Tuning a nanobody against PchR

The starting design was a 126-residue nanobody that lay across a mostly helical surface of the regulatory protein PchR from Cyanophyceae, touching it with all three CDR loops. Every structure and binding effect described here was inferred by computation, and none was observed in an experiment.

The target sequence, possibly a single domain of the protein: MHQVVQQILNCPYQGLTRRLYLESKAIELIALRLDPSFDKKFPDGILKLRSDDVDRLQHAKDILLKDLENPPSLLKLAQQVGLNDYKLKRGFKQLFGTTVFGYLHDYRMQQAYQLLEVEELNITEVSLQVGYNSLSSFNRAFKKKFGINPSKLSN

The starting nanobody: EVQLLESGGGLVQAGDSLRLSCAASGRTFSIYAMGWFRQAPGKEREFVAAINRGGDSTYYADSVKGRFTISRDNAKNTVYLQMNSLKPEDTAIYYCAALPFDISGGVWTEYAAAYWGQGTQVTVSS

Predicted starting complex, target first:
Amino acid sequence: MHQVVQQILNCPYQGLTRRLYLESKAIELIALRLDPSFDKKFPDGILKLRSDDVDRLQHAKDILLKDLENPPSLLKLAQQVGLNDYKLKRGFKQLFGTTVFGYLHDYRMQQAYQLLEVEELNITEVSLQVGYNSLSSFNRAFKKKFGINPSKLSN
Amino acid sequence: EVQLLESGGGLVQAGDSLRLSCAASGRTFSIYAMGWFRQAPGKEREFVAAINRGGDSTYYADSVKGRFTISRDNAKNTVYLQMNSLKPEDTAIYYCAALPFDISGGVWTEYAAAYWGQGTQVTVSS
């Protein structure tokens, strides 16, 4: 879309070839505009979300957080809420400020922090409860997110 | 779970200043970015200001930039909104919100918030 517009402005051809090239780009722009999600991309890449799209994206968030150990794939999540892959990815980031699995990652870390701070669970139990298979991966992610080791909270 | 309670709203004259406070209960205040949103009658709730967990980065809506200042005190579990040079169009219910991640650019919508306060009314008369 930005690329198609740049190709038109930077057209390297002259004569009949130029005309054919620009006609093909015009057809390409028409095809892209017929895609329901594309119209929302031309104004600076902002996806225009209808109210039913917002509801579906909120439902996607709820499904994503329902089981931290076994989250759905992006494809399955999109199918469950009735969005295409593009609208799920871009719409989710637009509404919630981060990617689908970035949101899950942040939520897992915040749940881990709360559990370590107020529950009498050890670090291994917390890591498993928030969906990590590897304690070393959990410890690394936790320290990256919060700047401290999980052990600082689990006294 | 975080509980948020706003205070400091009221009726003021155009040009006046007002300071809103948001007290958070719960031990997890310091792990959230915090924000202020507002909703005028008949309008959608809109972003006003946000501050990252450490207080090192702040963000403002264009309509309030230069007039409003967000700050936080993690020791007191409190976030503040200093509102200077108030205008009648600033009249709204102001909501404190806890955001589940630090803000690094992107869209600041009400859907990004994990927890909300009950709101405090600010009315600016001309």

Residues are numbered sequentially along each chain, without an antibody numbering scheme. In the binder's CDR1, Arg27, Thr28, Ile31 and Tyr32 covered a target patch formed by Gln110, Tyr113, Gln114, Glu117 and Phe146. From CDR2, Arg53 hydrogen-bonded to the backbone of target Lys145. CDR3 set Pro100 and Phe101 against the target's Thr98, Tyr103, Asp106 and Gln110. Farther along that loop, Val107, Thr109, Tyr111 and Ala112 met a largely hydrophobic target patch of Val54, Gln58, Gln94, Leu95 and Phe96.

Trial 1 paired Y32K with F101W. Tyr32 had rested on target Gln110 and hydrogen-bonded to target Gln114, while Phe101 lay against the target's Thr98, Tyr103 and Asp106. With both mutations made, the nanobody was predicted to bind worse, and the starting design stayed. The variant could not be placed reliably, so no contacts were available to explain the loss.

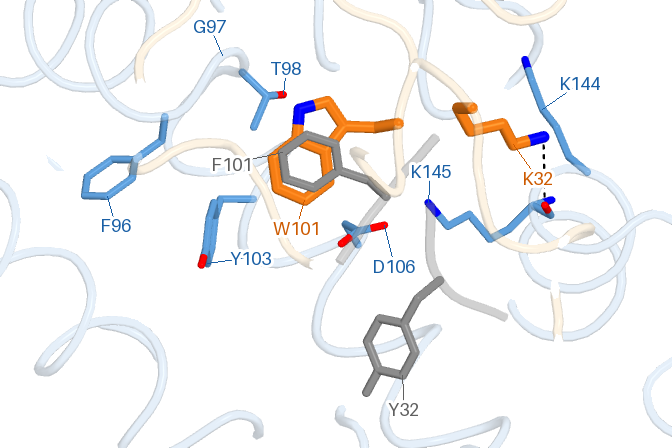
Y32K and F101W, with old side chains in gray, new ones in orange, and target residues including Thr98, Tyr103 and Asp106 in blue. Each close-up shows one of several predicted models, with close polar atoms joined by dashes; the text follows the consensus of the predictions, so the two can differ.

Trial 2 combined P100I and F101S. Pro100 had hydrogen-bonded through its backbone to target Gln110, next to Phe101 and its contacts. The predicted outcome was a gain in binding, and this became the best design so far. Ile100 kept the backbone bond and added packing against target Tyr103, while Ser101 still touched target Thr98 and hydrogen-bonded to Asp106. The pair may have divided the work better, offering a hydrocarbon to the aromatic ring and a hydroxyl to the carboxylate.

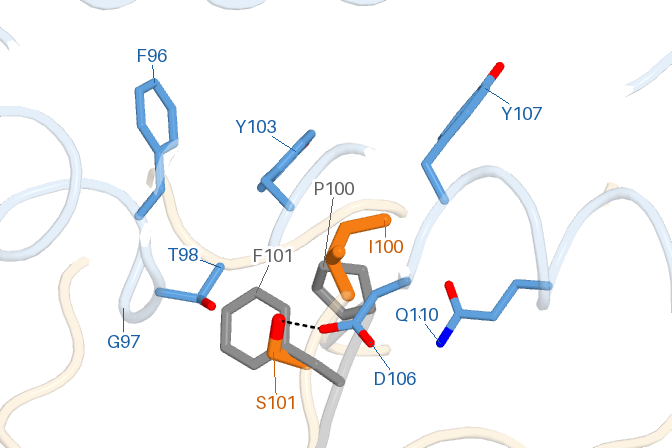
P100I and F101S beside target Thr98, Tyr103, Asp106, Tyr107 and Gln110.

Trial 3 brought in L99V, V107G and A114Q. Leu99 had only grazed target Gln110, Val107 had brushed target Gln94, and Ala114 had no lasting contact. Relative to the best design so far, predicted affinity rose, and all three were kept. Val99 had no steady partner, and Gly107 stayed marginal. The binder's new Gln114 and its Tyr32 both hydrogen-bonded to target Gln110, while Ile100 traded its backbone bond for packing on target Tyr107 and Gln110. A closer fit around Gln110 may explain the gain.

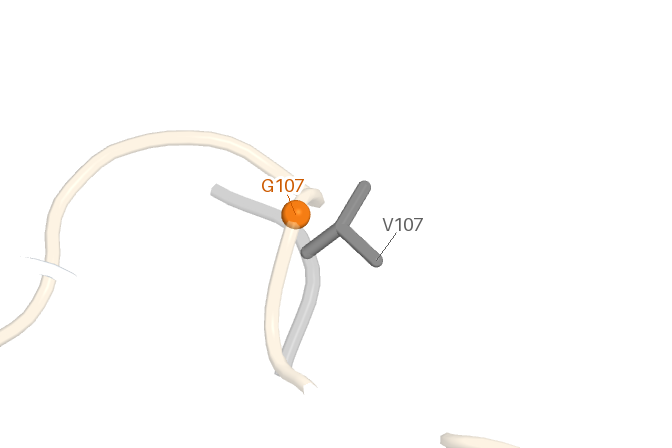
V107G, with no target residue near enough to be drawn.

Trial 4 made I100Q and Y111F. Ile100 had sat against the target's Tyr103, Tyr107 and Gln110, and Tyr111 against its Val54, Gln58 and Leu95. In sum, the prediction was a large setback, and the pair was dropped. No dependable binding arrangement emerged. A polar amide may suit the target tyrosines poorly, or the hydroxyl of Tyr111 may matter, but the two effects could not be separated.

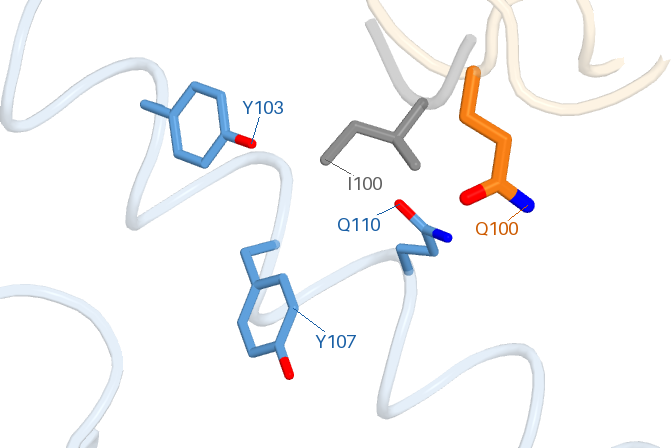
I100Q beside target Tyr103, Tyr107 and Gln110.

Trial 5 tried R53Y and I100V. Arg53 had touched target Lys145 and bonded to its backbone, bringing like charges close together, and Ile100 lay on the target tyrosines. Were the binder to take on both, the expected result would be weaker binding, so neither was kept. Tyr53 preserved the Lys145 contacts without the charge, and Val100 touched target Tyr103, Asp106 and Tyr107, with a backbone bond to Gln110. The binder's Tyr32 lost its bond to Gln110, but Ile31 gained contact there. These exchanges did not clearly explain the loss.

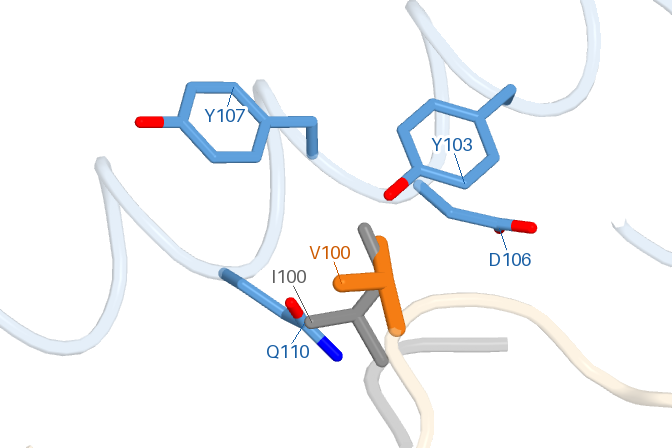
I100V beside target Tyr103, Asp106, Tyr107 and Gln110.

Trial 6 joined S101T to Y111Q. Ser101 had touched target Thr98 and bonded to Asp106, while Tyr111 covered target Val54, Gln58 and Leu95. With these mutations, the nanobody was predicted to bind far worse, and they were discarded. Its position on the target was uncertain. Glutamine plausibly made a poor substitute for a ring on a hydrophobic patch, though threonine's extra methyl group could also have interfered.

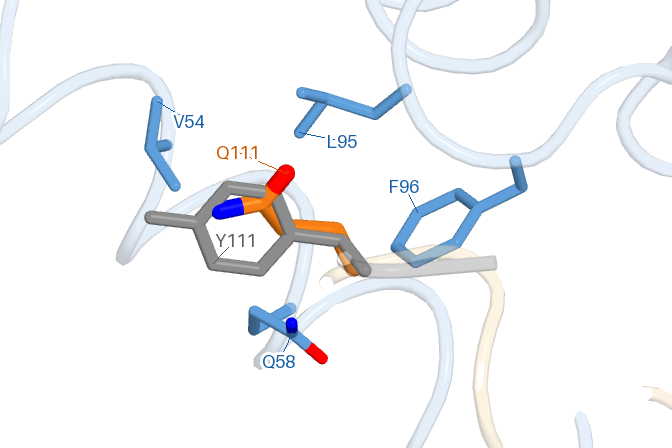
Y111Q with target Val54, Gln58, Leu95 and Phe96.

Trial 7 introduced T109S and Y111R. Thr109 had hydrogen-bonded to the backbone of target Leu95, a residue on which Tyr111 also leaned. The computed outcome was a large loss of binding, leaving the best design so far unchanged. There was no trustworthy complex to inspect, but both mutations made the loop more polar where it had faced a leucine, which may have been costly.

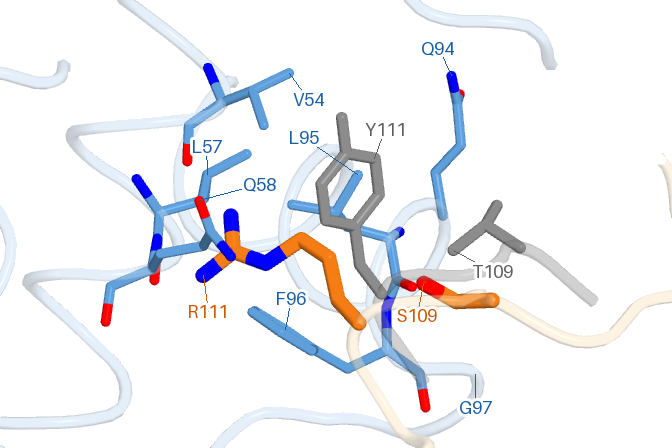
T109S and Y111R laid onto the earlier design's pose, near target Val54, Gln58, Leu95 and Phe96.

Trial 8 made I31V and S104K. Ile31 had nestled against target Tyr113 and Phe146, while Ser104 had no regular partner on the target. Compared with the best design so far, modelled affinity was raised, and both were carried forward. Val31 touched the same rings, Lys104 made no lasting contact, and the binder's Thr109 gained packing against target Leu95. A small shift of CDR3 might have helped, but the contacts did not show which mutation mattered.

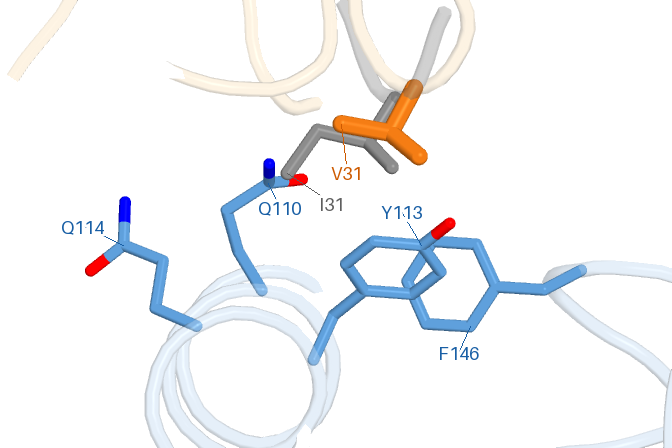
I31V among target Gln110, Tyr113, Gln114 and Phe146.

Trial 9 combined I100V and Y111D. By now Ile100 touched target Tyr103, Asp106, Tyr107 and Gln110, with a backbone bond to Lys145, and Tyr111 spanned target Val54, Gln58, Leu95 and Phe96. The prediction amounted to a major setback, and the pair was rejected. No reliable pose was found. Burying a short, charged aspartate against hydrophobic residues is a likely penalty, although the smaller valine may have contributed.

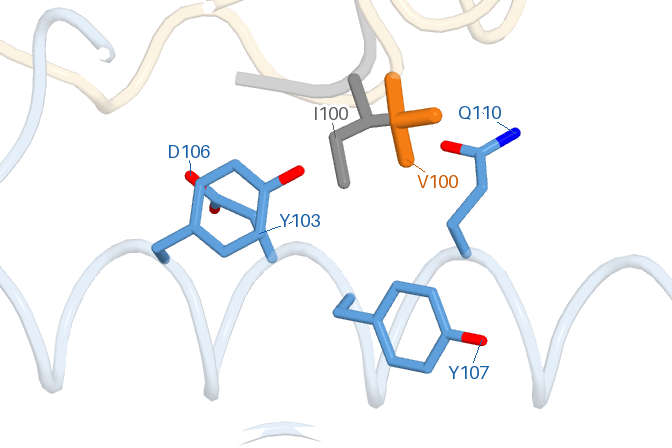
I100V laid onto the earlier design's pose, beside target Tyr103, Asp106, Tyr107 and Gln110.

Trial 10 tested V99F alone. Val99 had made no consistent contact with the target. Giving the binder this mutation resulted in better predicted binding, and Phe99 joined the best design so far. It had no steady target contact either, so the interface did not explain the gain. The larger ring may have supported the shape of CDR3 from within the nanobody.

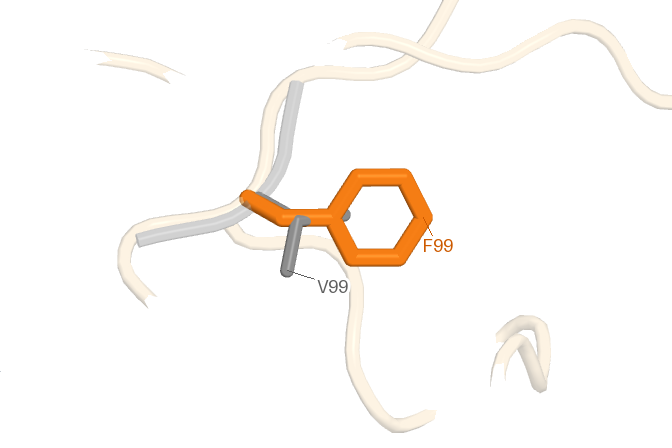
V99F, with no target residue close enough to appear.

Trial 11 paired I100R with G107I. Ile100 had occupied its site by target Tyr103 and Tyr107, and Gly107 had skimmed the target from Gln94 to Gly97. Once both were made, the nanobody was expected to bind far worse, and neither was retained. The variant found no convincing placement. Arginine may have been too long and polar for the site, even with target Asp106 nearby, or isoleucine may have restricted the loop.

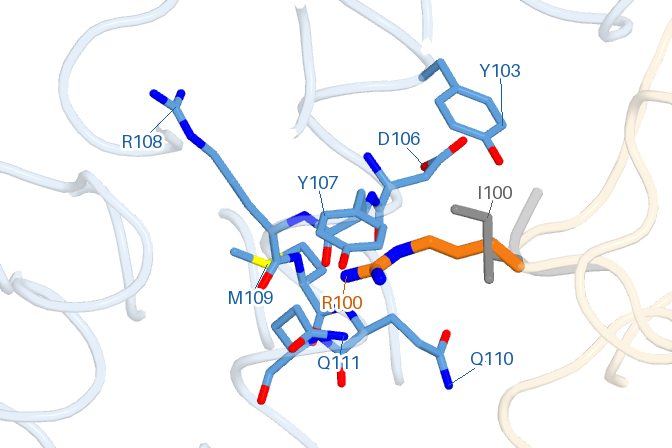
I100R laid onto the earlier design's pose, with target residues including Tyr103, Asp106, Tyr107 and Gln110.

Trial 12 made V31I, I100P and A112S. Val31 had touched target Gln110, Tyr113 and Phe146, Ile100 the site around target Tyr103 and Tyr107, and Ala112 target Phe96. The predicted outcome was a large loss of binding, and all three were dropped. Ile31 and Ser112 kept their aromatic neighbours, but Pro100 offered only backbone bonds to target Gln110 and Lys145. Elsewhere the binder's Arg53 and Thr109 lost packing, and its Gln114 lost a bond it had by then formed to target Tyr103. Removing the isoleucine's packing at position 100 seems the likeliest cause.

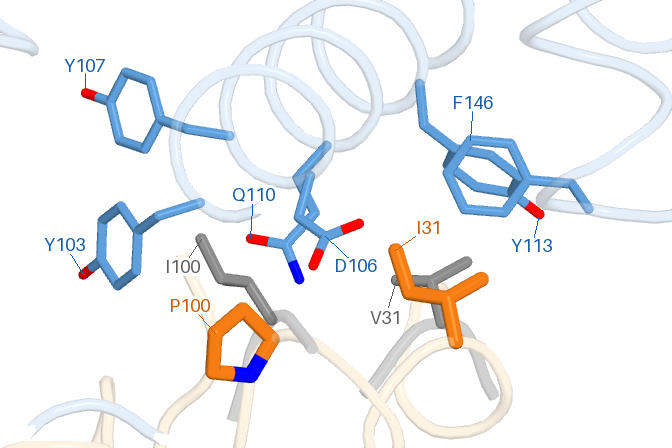
I100P and V31I with target Tyr103, Asp106, Tyr107, Gln110, Tyr113 and Phe146.

Trial 13 brought together R53N, G107Y and Y111R. Arg53 had held target Lys145, Gly107 had made only glancing contact, and Tyr111 had covered its hydrophobic patch. Against the best design so far, computed affinity fell sharply, and the set was discarded. Asn53 lost steady contact, the binder's Tyr107 reached target Lys93, and Arg111 touched target Val54, Leu95 and Phe96 but no longer Gln58. Hydrogen bonds from the binder's Thr28 and Gln114 also disappeared, suggesting that the disturbance spread across the interface.

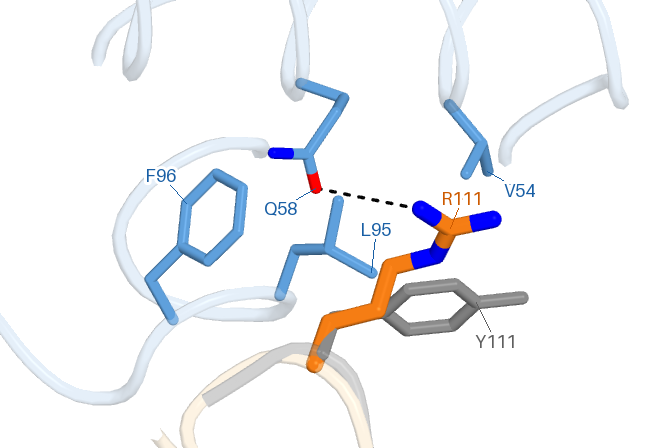
Y111R with target Val54, Gln58, Leu95 and Phe96.

Trial 14 tried T28H and T109V. Thr28 had hydrogen-bonded to target Glu117, and Thr109 had both touched target Leu95 and bonded to its backbone. Overall, this was predicted to be a severe setback, and both threonines stayed. The complex could not be modelled with confidence. Valine has threonine's shape without its hydroxyl, and histidine is much bulkier, so either hydrogen bond may have been lost.

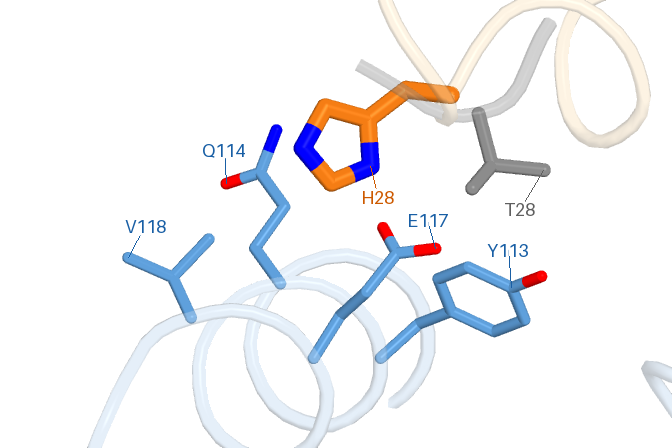
T28H near target Tyr113, Gln114, Glu117 and Val118.

Trial 15 made R27H and Y32S. Arg27 had lightly brushed target Gln114 and Glu117, while Tyr32 rested on target Gln110 and bonded to target Gln114. Were the binder to adopt the pair, predicted binding would weaken, so it was set aside. His27 lay against target Glu117 and Val118, and Ser32 bonded to target Gln110. Thr28 exchanged its Glu117 bond for packing on target Gln114, and Arg53 lost its packing on target Lys145. The new contacts apparently did not repay those given up.

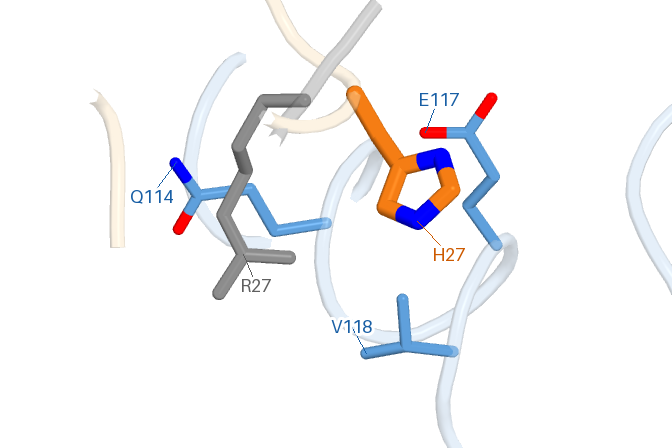
R27H near target Gln114, Glu117 and Val118.

Trial 16 tested V31I by itself. Val31 had sat against target Gln110, Tyr113 and Phe146. With this mutation, the nanobody was predicted to bind about equally well, and valine stayed. Ile31 touched the two rings but not Gln110, which gained a hydrogen bond from the binder's Tyr32. Either branched side chain seemed acceptable, suggesting that the other mutations drove the loss in trial 12.

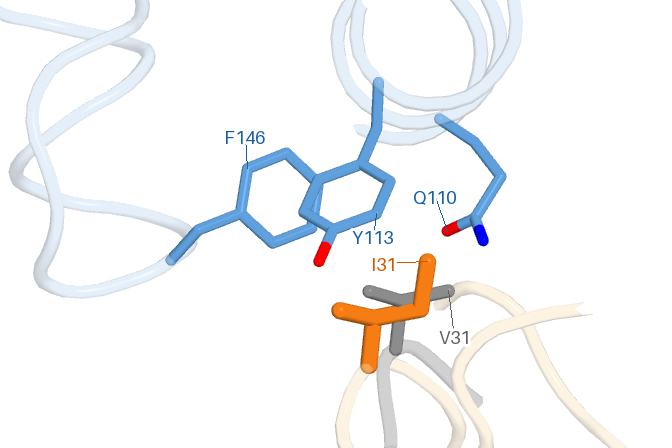
V31I beside target Gln110, Tyr113 and Phe146.

Trial 17 combined R27S, Y32S and S101G. Arg27 had sat at the rim near target Glu117, Tyr32 had engaged target Gln110 and Gln114, and Ser101 had bonded to target Asp106. The modelled outcome was a large loss of binding, and none was kept. No well-defined complex emerged. Removing a ring from CDR1 and a hydroxyl from CDR3 may have loosened both loops at once.

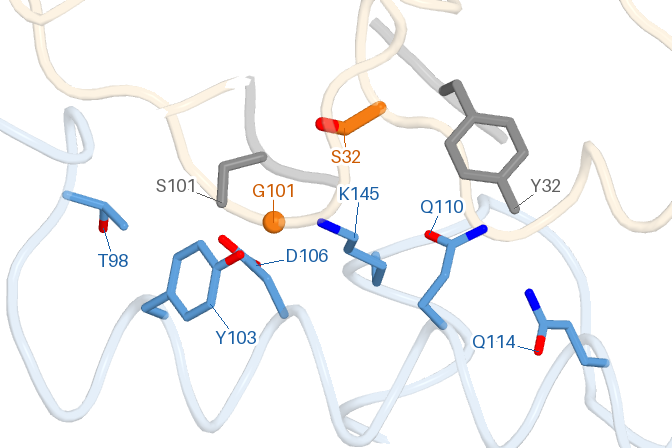
S101G and Y32S laid onto the earlier design's pose, with target residues including Asp106, Gln110 and Gln114.

Trial 18 made T109S alone. Thr109 had pressed against target Leu95 and hydrogen-bonded to its backbone. Relative to the best design so far, predicted affinity was lowered, and threonine was retained. Ser109 kept the hydrogen bond but lost the packing, which suggests that threonine's methyl group made a useful contact with the leucine.

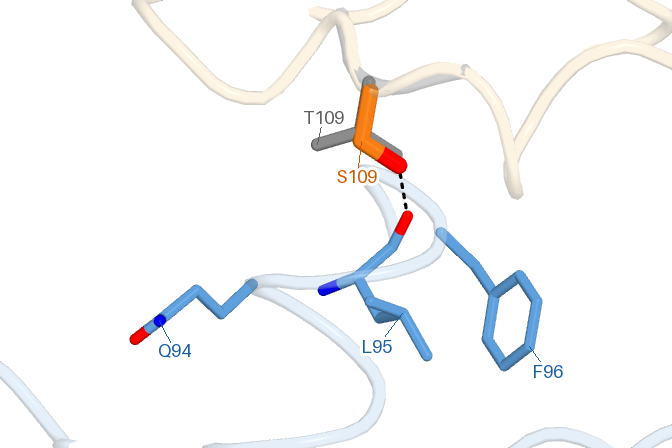
T109S beside target Gln94, Leu95 and Phe96.

The best design overall was the one from trial 10, carrying I31V, L99F, P100I, F101S, S104K, V107G and A114Q relative to the start. It was predicted to bind far better than the starting nanobody, and its interface was modelled with confidence.

The final sequence: EVQLLESGGGLVQAGDSLRLSCAASGRTFSVYAMGWFRQAPGKEREFVAAINRGGDSTYYADSVKGRFTISRDNAKNTVYLQMNSLKPEDTAIYYCAAFISDIKGGGWTEYAAQYWGQGTQVTVSS

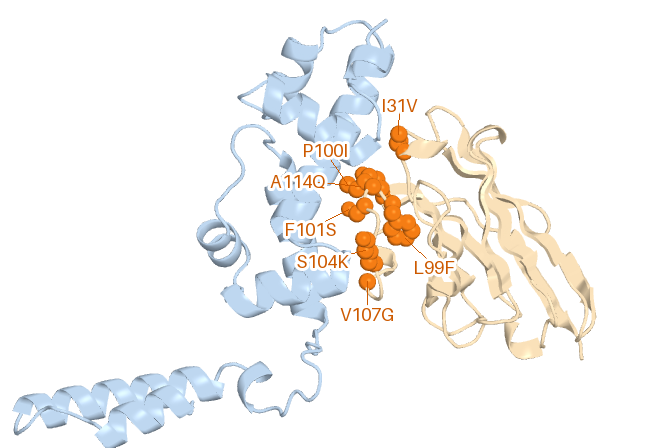
The whole final complex, with the target in pale blue, the binder in pale orange, and side chains that differ from the start as orange spheres.

For this surface of PchR, the predictions favored a CDR3 that gripped two patches. At the first, they favored a branched hydrophobic isoleucine at binder position 100 against target Tyr103 and Tyr107, a small hydrogen-bonding serine at 101 for target Asp106, and a glutamine at 114 reaching target Tyr103. At the second, they favored Thr109, offering both hydroxyl and methyl to target Leu95, and aromatic Tyr111 across target Val54, Gln58, Leu95 and Phe96. The binder's Ala112 and Ile103 added contact with target Phe96 and Gly97, respectively. Phenylalanine was preferred to valine at binder position 99 despite having no steady target contact.

In the other loops, the favored design kept Thr28 and Tyr32 as hydrogen-bond partners for target Glu117 and Gln114, and Arg53 on the backbone of target Lys145 despite the like charges. Valine or isoleucine served at binder position 31 against target Tyr113 and Phe146. The predictions argued most directly against trimming Thr109 to serine. They also disfavored every variant that replaced the binder's Ile100, Ser101, Tyr111, Tyr32 or Arg53, and the loss was always large when Tyr111 or Ser101 was involved. Those replacements all came with other mutations, so their individual costs remain uncertain, but the predictions favor leaving these side chains in place.